An aspartate on one of the target's strands offers a negative charge in a site it shares with arginines, tyrosines and loop phenylalanines. The target is an NAD(P)-dependent oxidoreductase from Alphaproteobacteria, possibly a single domain of it, and the binder is a nanobody.

Target sequence: MLNIDGGRINDPIAIDPGELAEACAKRGQLVVQFGRPDAYTPAKLSLLNEACRLAPDSLQVRFYGHYQGAFDATMLRHLPEVRDLGVDCLTKILQEEEVGKLPHLKRLIFGVFEFDQPDFLQTIELHKLGSGPIDVRGAI

Starting nanobody: EVQLVESGGGLVQAGESLRLSCAASGSIYKIESMGWYRQPPGKQREGVAAITPDGETFYAESVKGRFAISKANAKNTVYLQMNSLRPEDTAVYYCKVLTDHGSYWGQGTQVTVSS

Predicted complex (target, then binder):
């Protein structure tokens, strides 16, 4: 059973892609979000990726918090189907160029305080293939 | 829904101080972290300072030693003490509040530092 609060699923212990996609269809939109790096693994993200494929217009994946370190964007390699992504970590991102490699990304909320490539937001559109417009908010 | 009310901006001379405040009200979501961003004239918005739930602070290099971020958890309020202001600190300052239900931005307050 999904634990949904305000249209959001926080740090889910397990992901069933079919169950999640069905919930997205019933509710119109859901957000699956992670506040810590130990709340997810490559395997869990791969299951979430399948849900993104099944519910392409109604599922956001959000990473926030990560206060004792940085968000490692190489984890996005396990989410090639994501279309709506939030990187809303006030501290730091590592390997932020991985965001620009997402082939289906349509919407991006990017709220990171520090990142290694200061021109990142300017260059992200140049590396997007097959992506629609990107909605960037809270850019550094 | 969270509403943010910013205050404390204004026109000052170089070397003077200002204190910005931002009070979060409305929906009772868990407020996690808070921060200040600024947009100088003709430039992109940039991070200034952030404070985590545990009270750790982060600063842009250009403001370290001059600016101090703090919070009053009981009031859901974040402050930015800005000392030794310089003309390059001139910008619209925005507070940002991160919650477990998304992030919220204030409408901004103007800070103008004349030489």
């Amino acid at each position: 059973m999904l634990n949904i609060d305000g249209g959001r699923i926080n740090d889910p212990i397990a992901i069933d892609p079919g169950e999640l996609a069905e919930a997205c269809a019933k509710r119109g939109q859901l957000v699956v979000q992670f506040g810590r790096p130990d709340a997810y693994t490559p395997a869990k993200l791969s299951l979430l990726n399948e849900a993104c494929r099944l519910a392409p217009d109604s599922l956001q994946v959000r990473f926030y918090g990560h206060y004792q370190g940085a968000f490692d964007a190489t984890m996005l390699r396990h989410l090639p189907e994501v279309r709506d992504l939030g990187v809303d970590c006030l501290t730091k991102i590592l390997q932020e160029e991985e965001v620009g490699k997402l082939p289906h990304l349509k919407r991006l909320i990017f709220g990171v305080f520090e990142f290694d490539q200061p021109d990142f937001l300017q260059t992200i559109e140049l590396h997007k293939l097959g992506s629609g417009p990107i909605d960037v908010r809270g850019a550094i | 829904e969270v509403q943010l009310v910013e205050s404390g901006g204004g026109l000052v001379q170089a070397g003077e101080s200002l204190r910005l405040s931002c009070a979060a009200s409305g929906s009772i979501y868990k407020i996690e972290s808070m921060g200040w961003y600024r947009q100088p004239p003709g430039k992109q918005r940039e991070g200034v300072a952030a404070i985590t739930p545990d009270g750790e602070t982060f600063y842009a290099e250009s403001v370290k030693g001059r600016f101090a971020i703090s919070k009053a958890n009981a009031k859901n309020t974040v402050y930015l003490q800005m000392n030794s202001l310089r003309p390059e600190d001139t910008a619209v300052y925005y507070c940002k509040v991160l919650t477990d239900h998304g992030s919220y931005w204030g409408q901004g307050t103007q800070v103008t530092v004349s030489s």

All structures and outcomes here are computed, with each edit's effect inferred from a model's assessment of the interface rather than measured. Numbering runs sequentially along each chain, not by an antibody scheme. Each variant is compared with the parent, the best design so far.

What does S33N do in CDR1? Predicted affinity decreases. The binder's Ser33 rests against the target's Leu90, and with asparagine the complex cannot be modelled reliably. A larger polar group may fit poorly beside that hydrophobic side chain.

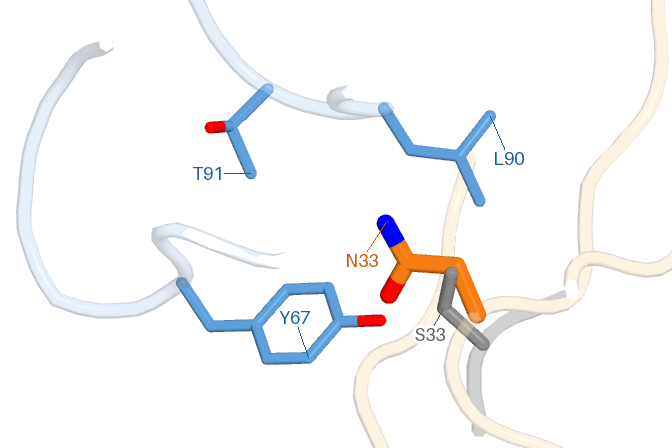
S33N overlaid on the parent's pose near the target's Tyr67, Leu90 and Thr91, with the old side chain gray, the new one orange and target residues blue. Here and below, any dashes link polar atoms that lie close in one sampled model; the discussion ignores those that don't recur across predictions.

How does S103D fare in CDR3? It is predicted to be harmless, but no improvement, so the parent stays. Serine hydrogen-bonds to the target's aspartate, Asp88. The new aspartate forms a salt bridge with the target's Arg62 but also lies near the like charge of Asp88. Attraction and repulsion may roughly cancel, amid other shifts in nearby contacts.

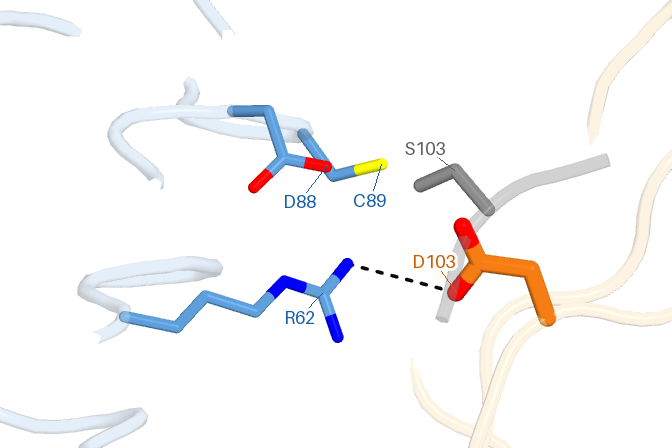
S103D with the target's Arg62, Asp88 and Cys89.

What follows from E56K+H101F, in CDR2 and CDR3? Predicted affinity is about the same, and neither edit is kept. The binder's Glu56 only grazes the target's Tyr67 and Gln68, and lysine finds no lasting partner. Phe101, like histidine, lies against the target's Arg8 and hydrogen-bonds to it through the backbone. Either flat ring seems able to accompany that arginine.

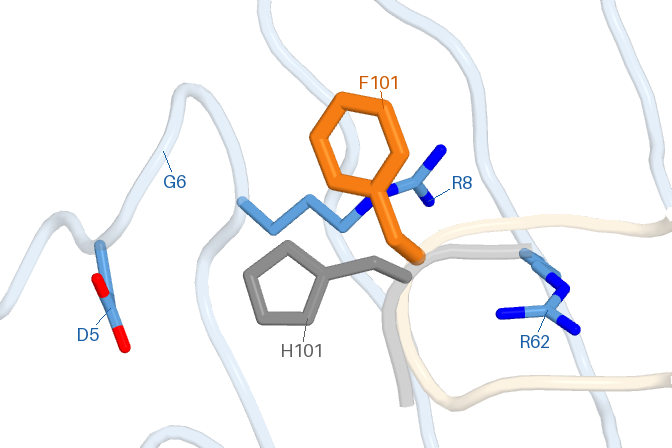
H101F with the target's Asp5, Gly6, Arg8 and Arg62.

What about S33F+H101K? The pair is predicted to impair binding, and no dependable pose emerges. Phenylalanine may crowd the target's Leu90, while lysine would put a positive charge beside its Arg8. Either edit, or both, could be responsible.

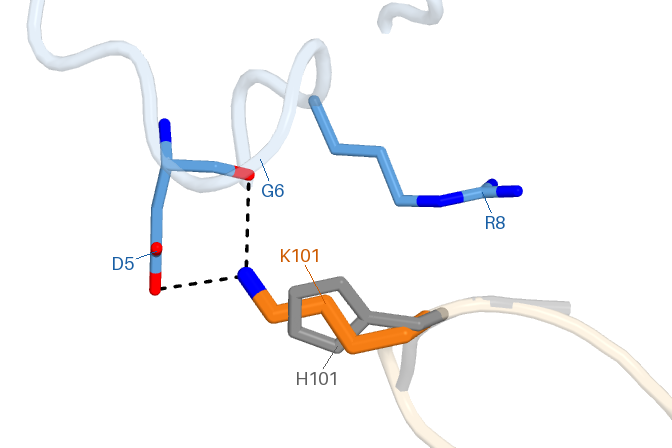
H101K with the target's Asp5, Gly6 and Arg8.

How does the binder respond to E32M+T52I, in CDR1 and CDR2? Predicted affinity falls. In the parent, Glu32 leans on the target's Tyr64 and hydrogen-bonds to Tyr67, which Thr52 also touches. Both replacements remove polar groups that could suit tyrosine hydroxyls, but the variant's placement is uncertain and the edits cannot be separated.

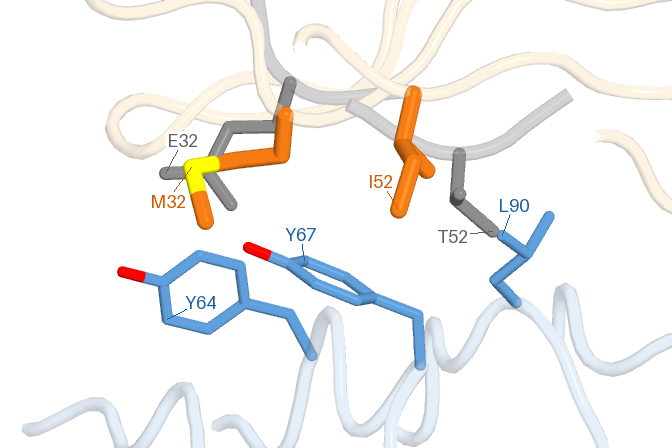
E32M+T52I with the target's Tyr64, Tyr67 and Leu90.

What does H101E do? It is predicted to be harmful and leaves the pose unresolved. Glutamate might seem a natural partner for the target's Arg8, but the target's Asp5 is also close. Taken with the phenylalanine and lysine variants, this suggests that a ring suits the position better than a flexible, charged chain.

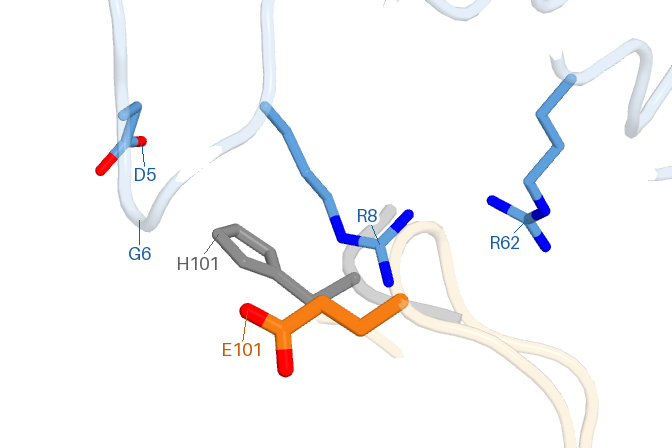
H101E with the target's Asp5, Gly6, Arg8 and Arg62.

What is the effect of F58Q in CDR2? Predicted affinity decreases. The binder's Phe58 sits against the target's Thr91, and glutamine may be a poor substitute at that contact. Without a trustworthy model of the variant, the cause stays open.

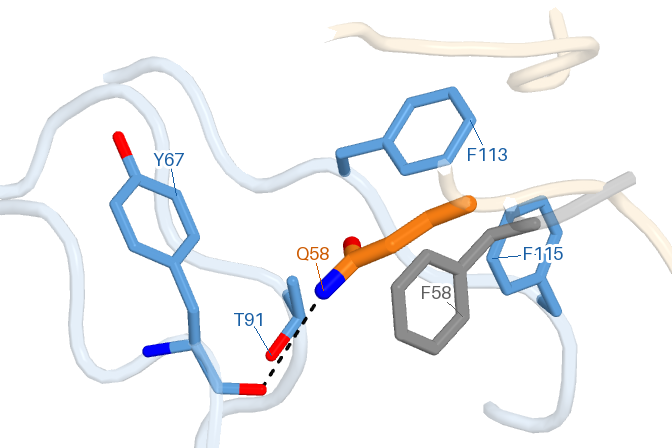
F58Q with the target's Tyr67, Thr91, Phe113 and Phe115.

How does L98R fare in CDR3? This edit is predicted to impair binding. The binder's Leu98 nestles against the target's Asp88 and Leu90. Arginine could in principle pair with the aspartate, yet no clear pose results. Its length, or its charge near the target's Arg62, may be the obstacle.

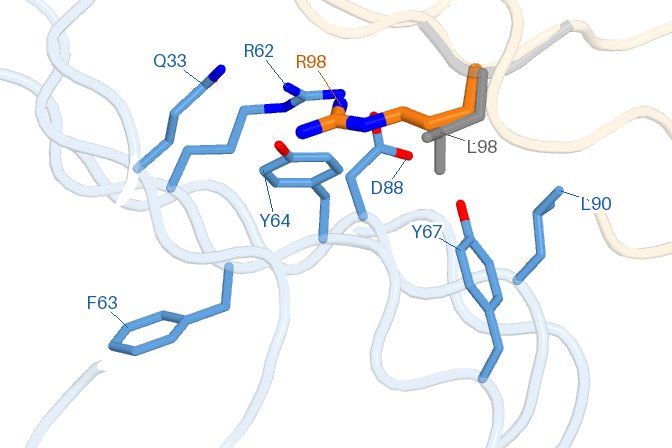
L98R overlaid on the parent's pose, with target residues including Arg62, Tyr64, Asp88 and Leu90.

What happens with D100F, also in CDR3? Predicted affinity increases, and this variant becomes the parent. The binder's Asp100 contributes only a backbone hydrogen bond to the target's Gln33. Phenylalanine keeps that bond, adds a backbone bond to Arg62, and lays its ring against the target's Asp5, Arg8 and Asn10. The gain plausibly comes from covering this surface, since even polar residues offer carbon and flat groups for a ring to rest on.

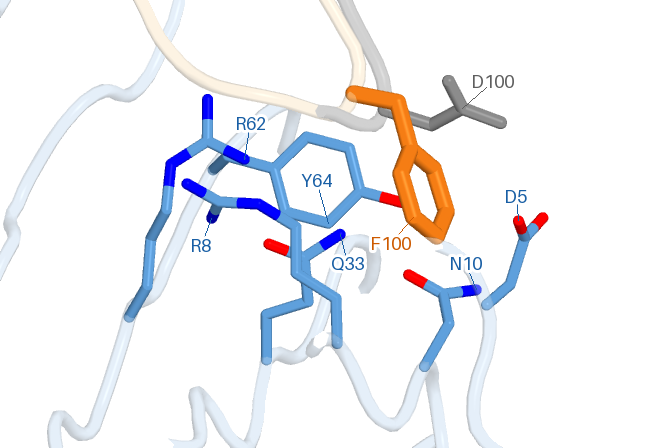
D100F with the target's Asp5, Arg8, Asn10, Gln33, Arg62 and Tyr64.

What does S103L do to this parent? It is predicted to be harmful, with no reliable pose. Leucine cannot reproduce serine's hydrogen bond to the target's Asp88. Aspartate gives up that bond too, but gains a salt bridge, a compensation unavailable to leucine.

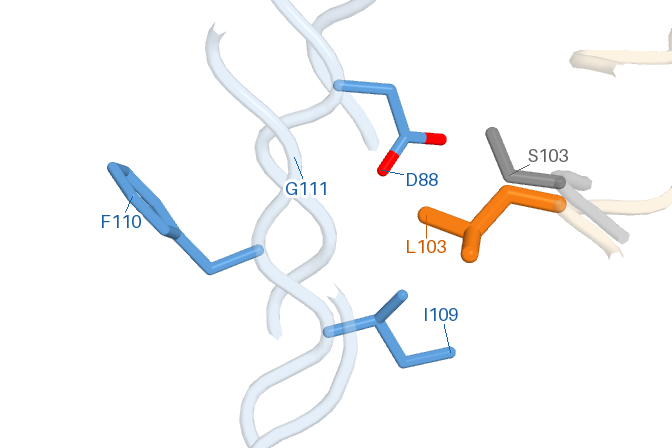
S103L with the target's Asp88, Ile109, Phe110 and Gly111.

How does F58K+T99S turn out? The pair is predicted to improve binding, and both edits are carried forward. Phe58 touches the target's Leu90 and Thr91 in the parent, whereas Lys58 lies against Phe113, where its long chain and positive charge could suit the aromatic ring. Ser99 preserves threonine's backbone hydrogen bond to the target's Arg62. The binder's Thr52 and Glu56 lose their contacts with Tyr67 and Gln68. This variant alone cannot assign the credit.

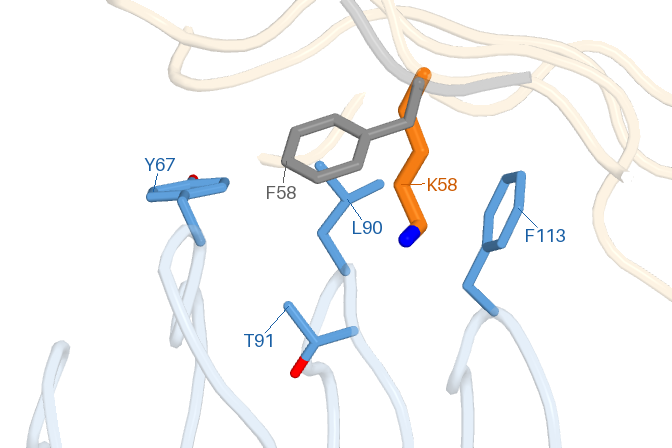
F58K with the target's Tyr67, Leu90, Thr91 and Phe113.

What comes of Y29R in CDR1? Predicted affinity rises, making this the new parent. Tyrosine touches and hydrogen-bonds to the target's Asp5, while arginine has no persistent contact, so local contacts do not explain the gain. Elsewhere, hydrogen bonds appear from the binder's Glu32 backbone to Tyr67, from Tyr37 to the Gly111 backbone, and from the Gly42 backbone to Gln122, while Pro53 leaves Tyr67. The nanobody may be settling differently against the target.

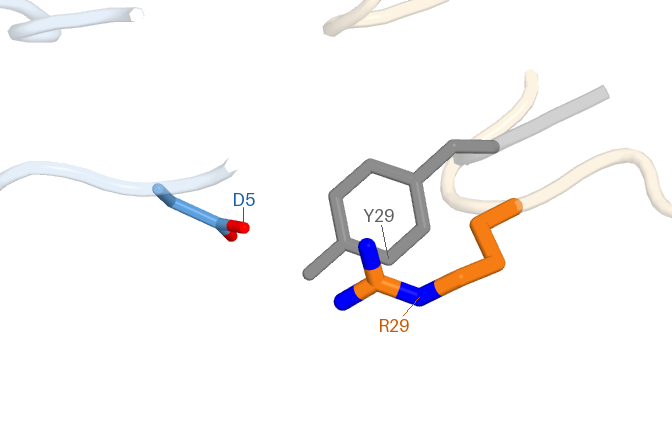
Y29R with the target's Asp5.

What does G102P do in CDR3? Predicted affinity drops sharply, and the model no longer settles on a pose. Glycine only brushes the target's Arg8, Arg62 and Asp88, so its value probably lies in backbone freedom. Proline restricts that freedom and may distort the neighboring stretch that hydrogen-bonds to the target.

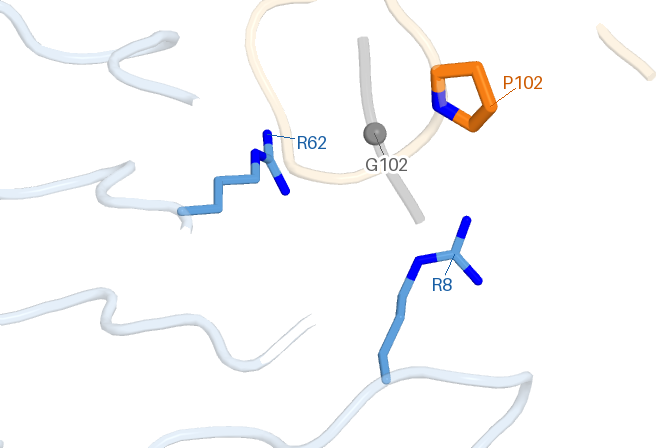
G102P with the target's Arg8 and Arg62.

What happens when K58F restores the original residue? It is predicted to impair binding severely. Phenylalanine contacts the target's Leu90 instead of Phe113. The binder's framework also loses the Tyr37 bond to Gly111, the Gly42 bond to Gln122 and the Gln44 contact with Phe115. This isolates lysine's value in the present parent. Since glutamine fares poorly in the starting design, lysine's reach or charge probably matters more than simply removing the ring.

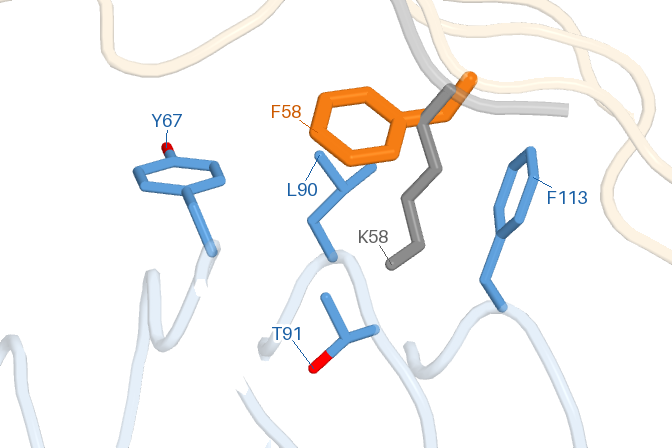
K58F with the target's Tyr67, Leu90, Thr91 and Phe113.

How does S99D+S103N fare in CDR3? Predicted affinity decreases greatly. The binder's Ser99 backbone bond to Arg62 and Ser103 bond to Asp88 give way to glancing contacts. In CDR1, Lys30 loses its salt bridge with the target's Asp5, and Glu32 loses its Tyr64 contact and its backbone bond to Tyr67. New Tyr67 contacts from Pro53 and Leu98 apparently do not compensate. Neither edit can be blamed individually.

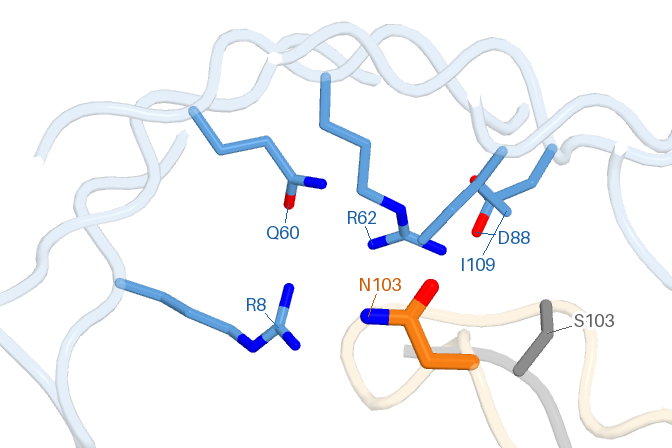
S103N with the target's Arg8, Gln60, Arg62, Asp88 and Ile109.

What is the effect of K96H at the base of CDR3? It is predicted to be very harmful. Lysine forms a salt bridge with the target's Asp88 and a hydrogen bond to the Gly111 backbone. Histidine, shorter and usually neutral, holds neither, and the binder's Tyr37 also loses its bond to Gly111. Both reach and charge appear to matter here.

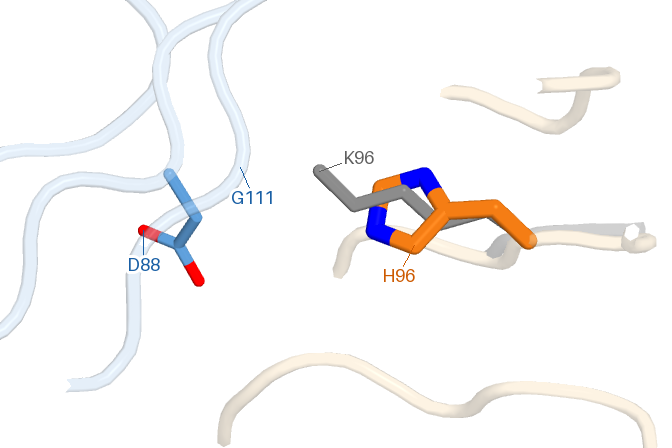
K96H with the target's Asp88 and Gly111.

The best design overall carries Y29R+F58K+T99S+D100F. Its predicted binding is far better than that of the starting nanobody, and its interface is modelled with confidence.

Final nanobody: EVQLVESGGGLVQAGESLRLSCAASGSIRKIESMGWYRQPPGKQREGVAAITPDGETKYAESVKGRFAISKANAKNTVYLQMNSLRPEDTAVYYCKVLSFHGSYWGQGTQVTVSS

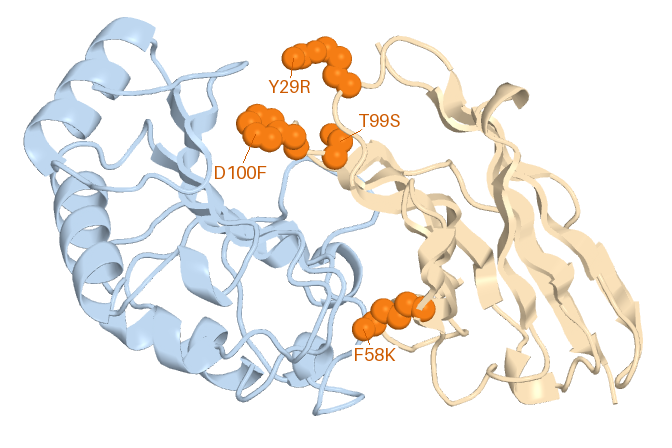
The final complex, with the target pale blue, the binder pale orange and side chains that differ from the start as orange spheres.

For this target, the predictions favor a binder anchored through CDR3. The target's Asp88 is best met by the long, positive Lys96, the compact, hydrophobic Leu98 and the small hydroxyl of Ser103. Backbone groups at binder positions 99 to 101 bond to the target's Arg62, Gln33 and Arg8. Phenylalanine suits position 100, histidine or phenylalanine suits 101, and flexible glycine suits 102.

Around that anchor, the predictions favor the binder's Lys58 against the target's Phe113, and a small residue at position 33. Arg29 is preferred to tyrosine, apparently for indirect reasons. The final model also pairs the binder's Lys30 with Asp5 and Glu32 with Tyr64 and Tyr67. Framework residues Tyr37 and Gly47 meet the target's Gly111 and Phe113, and Gln44 engages the stretch from Phe115 to Leu121, although no variant edits these framework positions.

The predictions argue against histidine at binder position 96, arginine at 98, glutamate at 101, proline at 102, leucine at 103, and glutamine or phenylalanine at 58. An opposite charge nearby is not enough to justify a charged side chain, because this site places acidic and basic residues close together.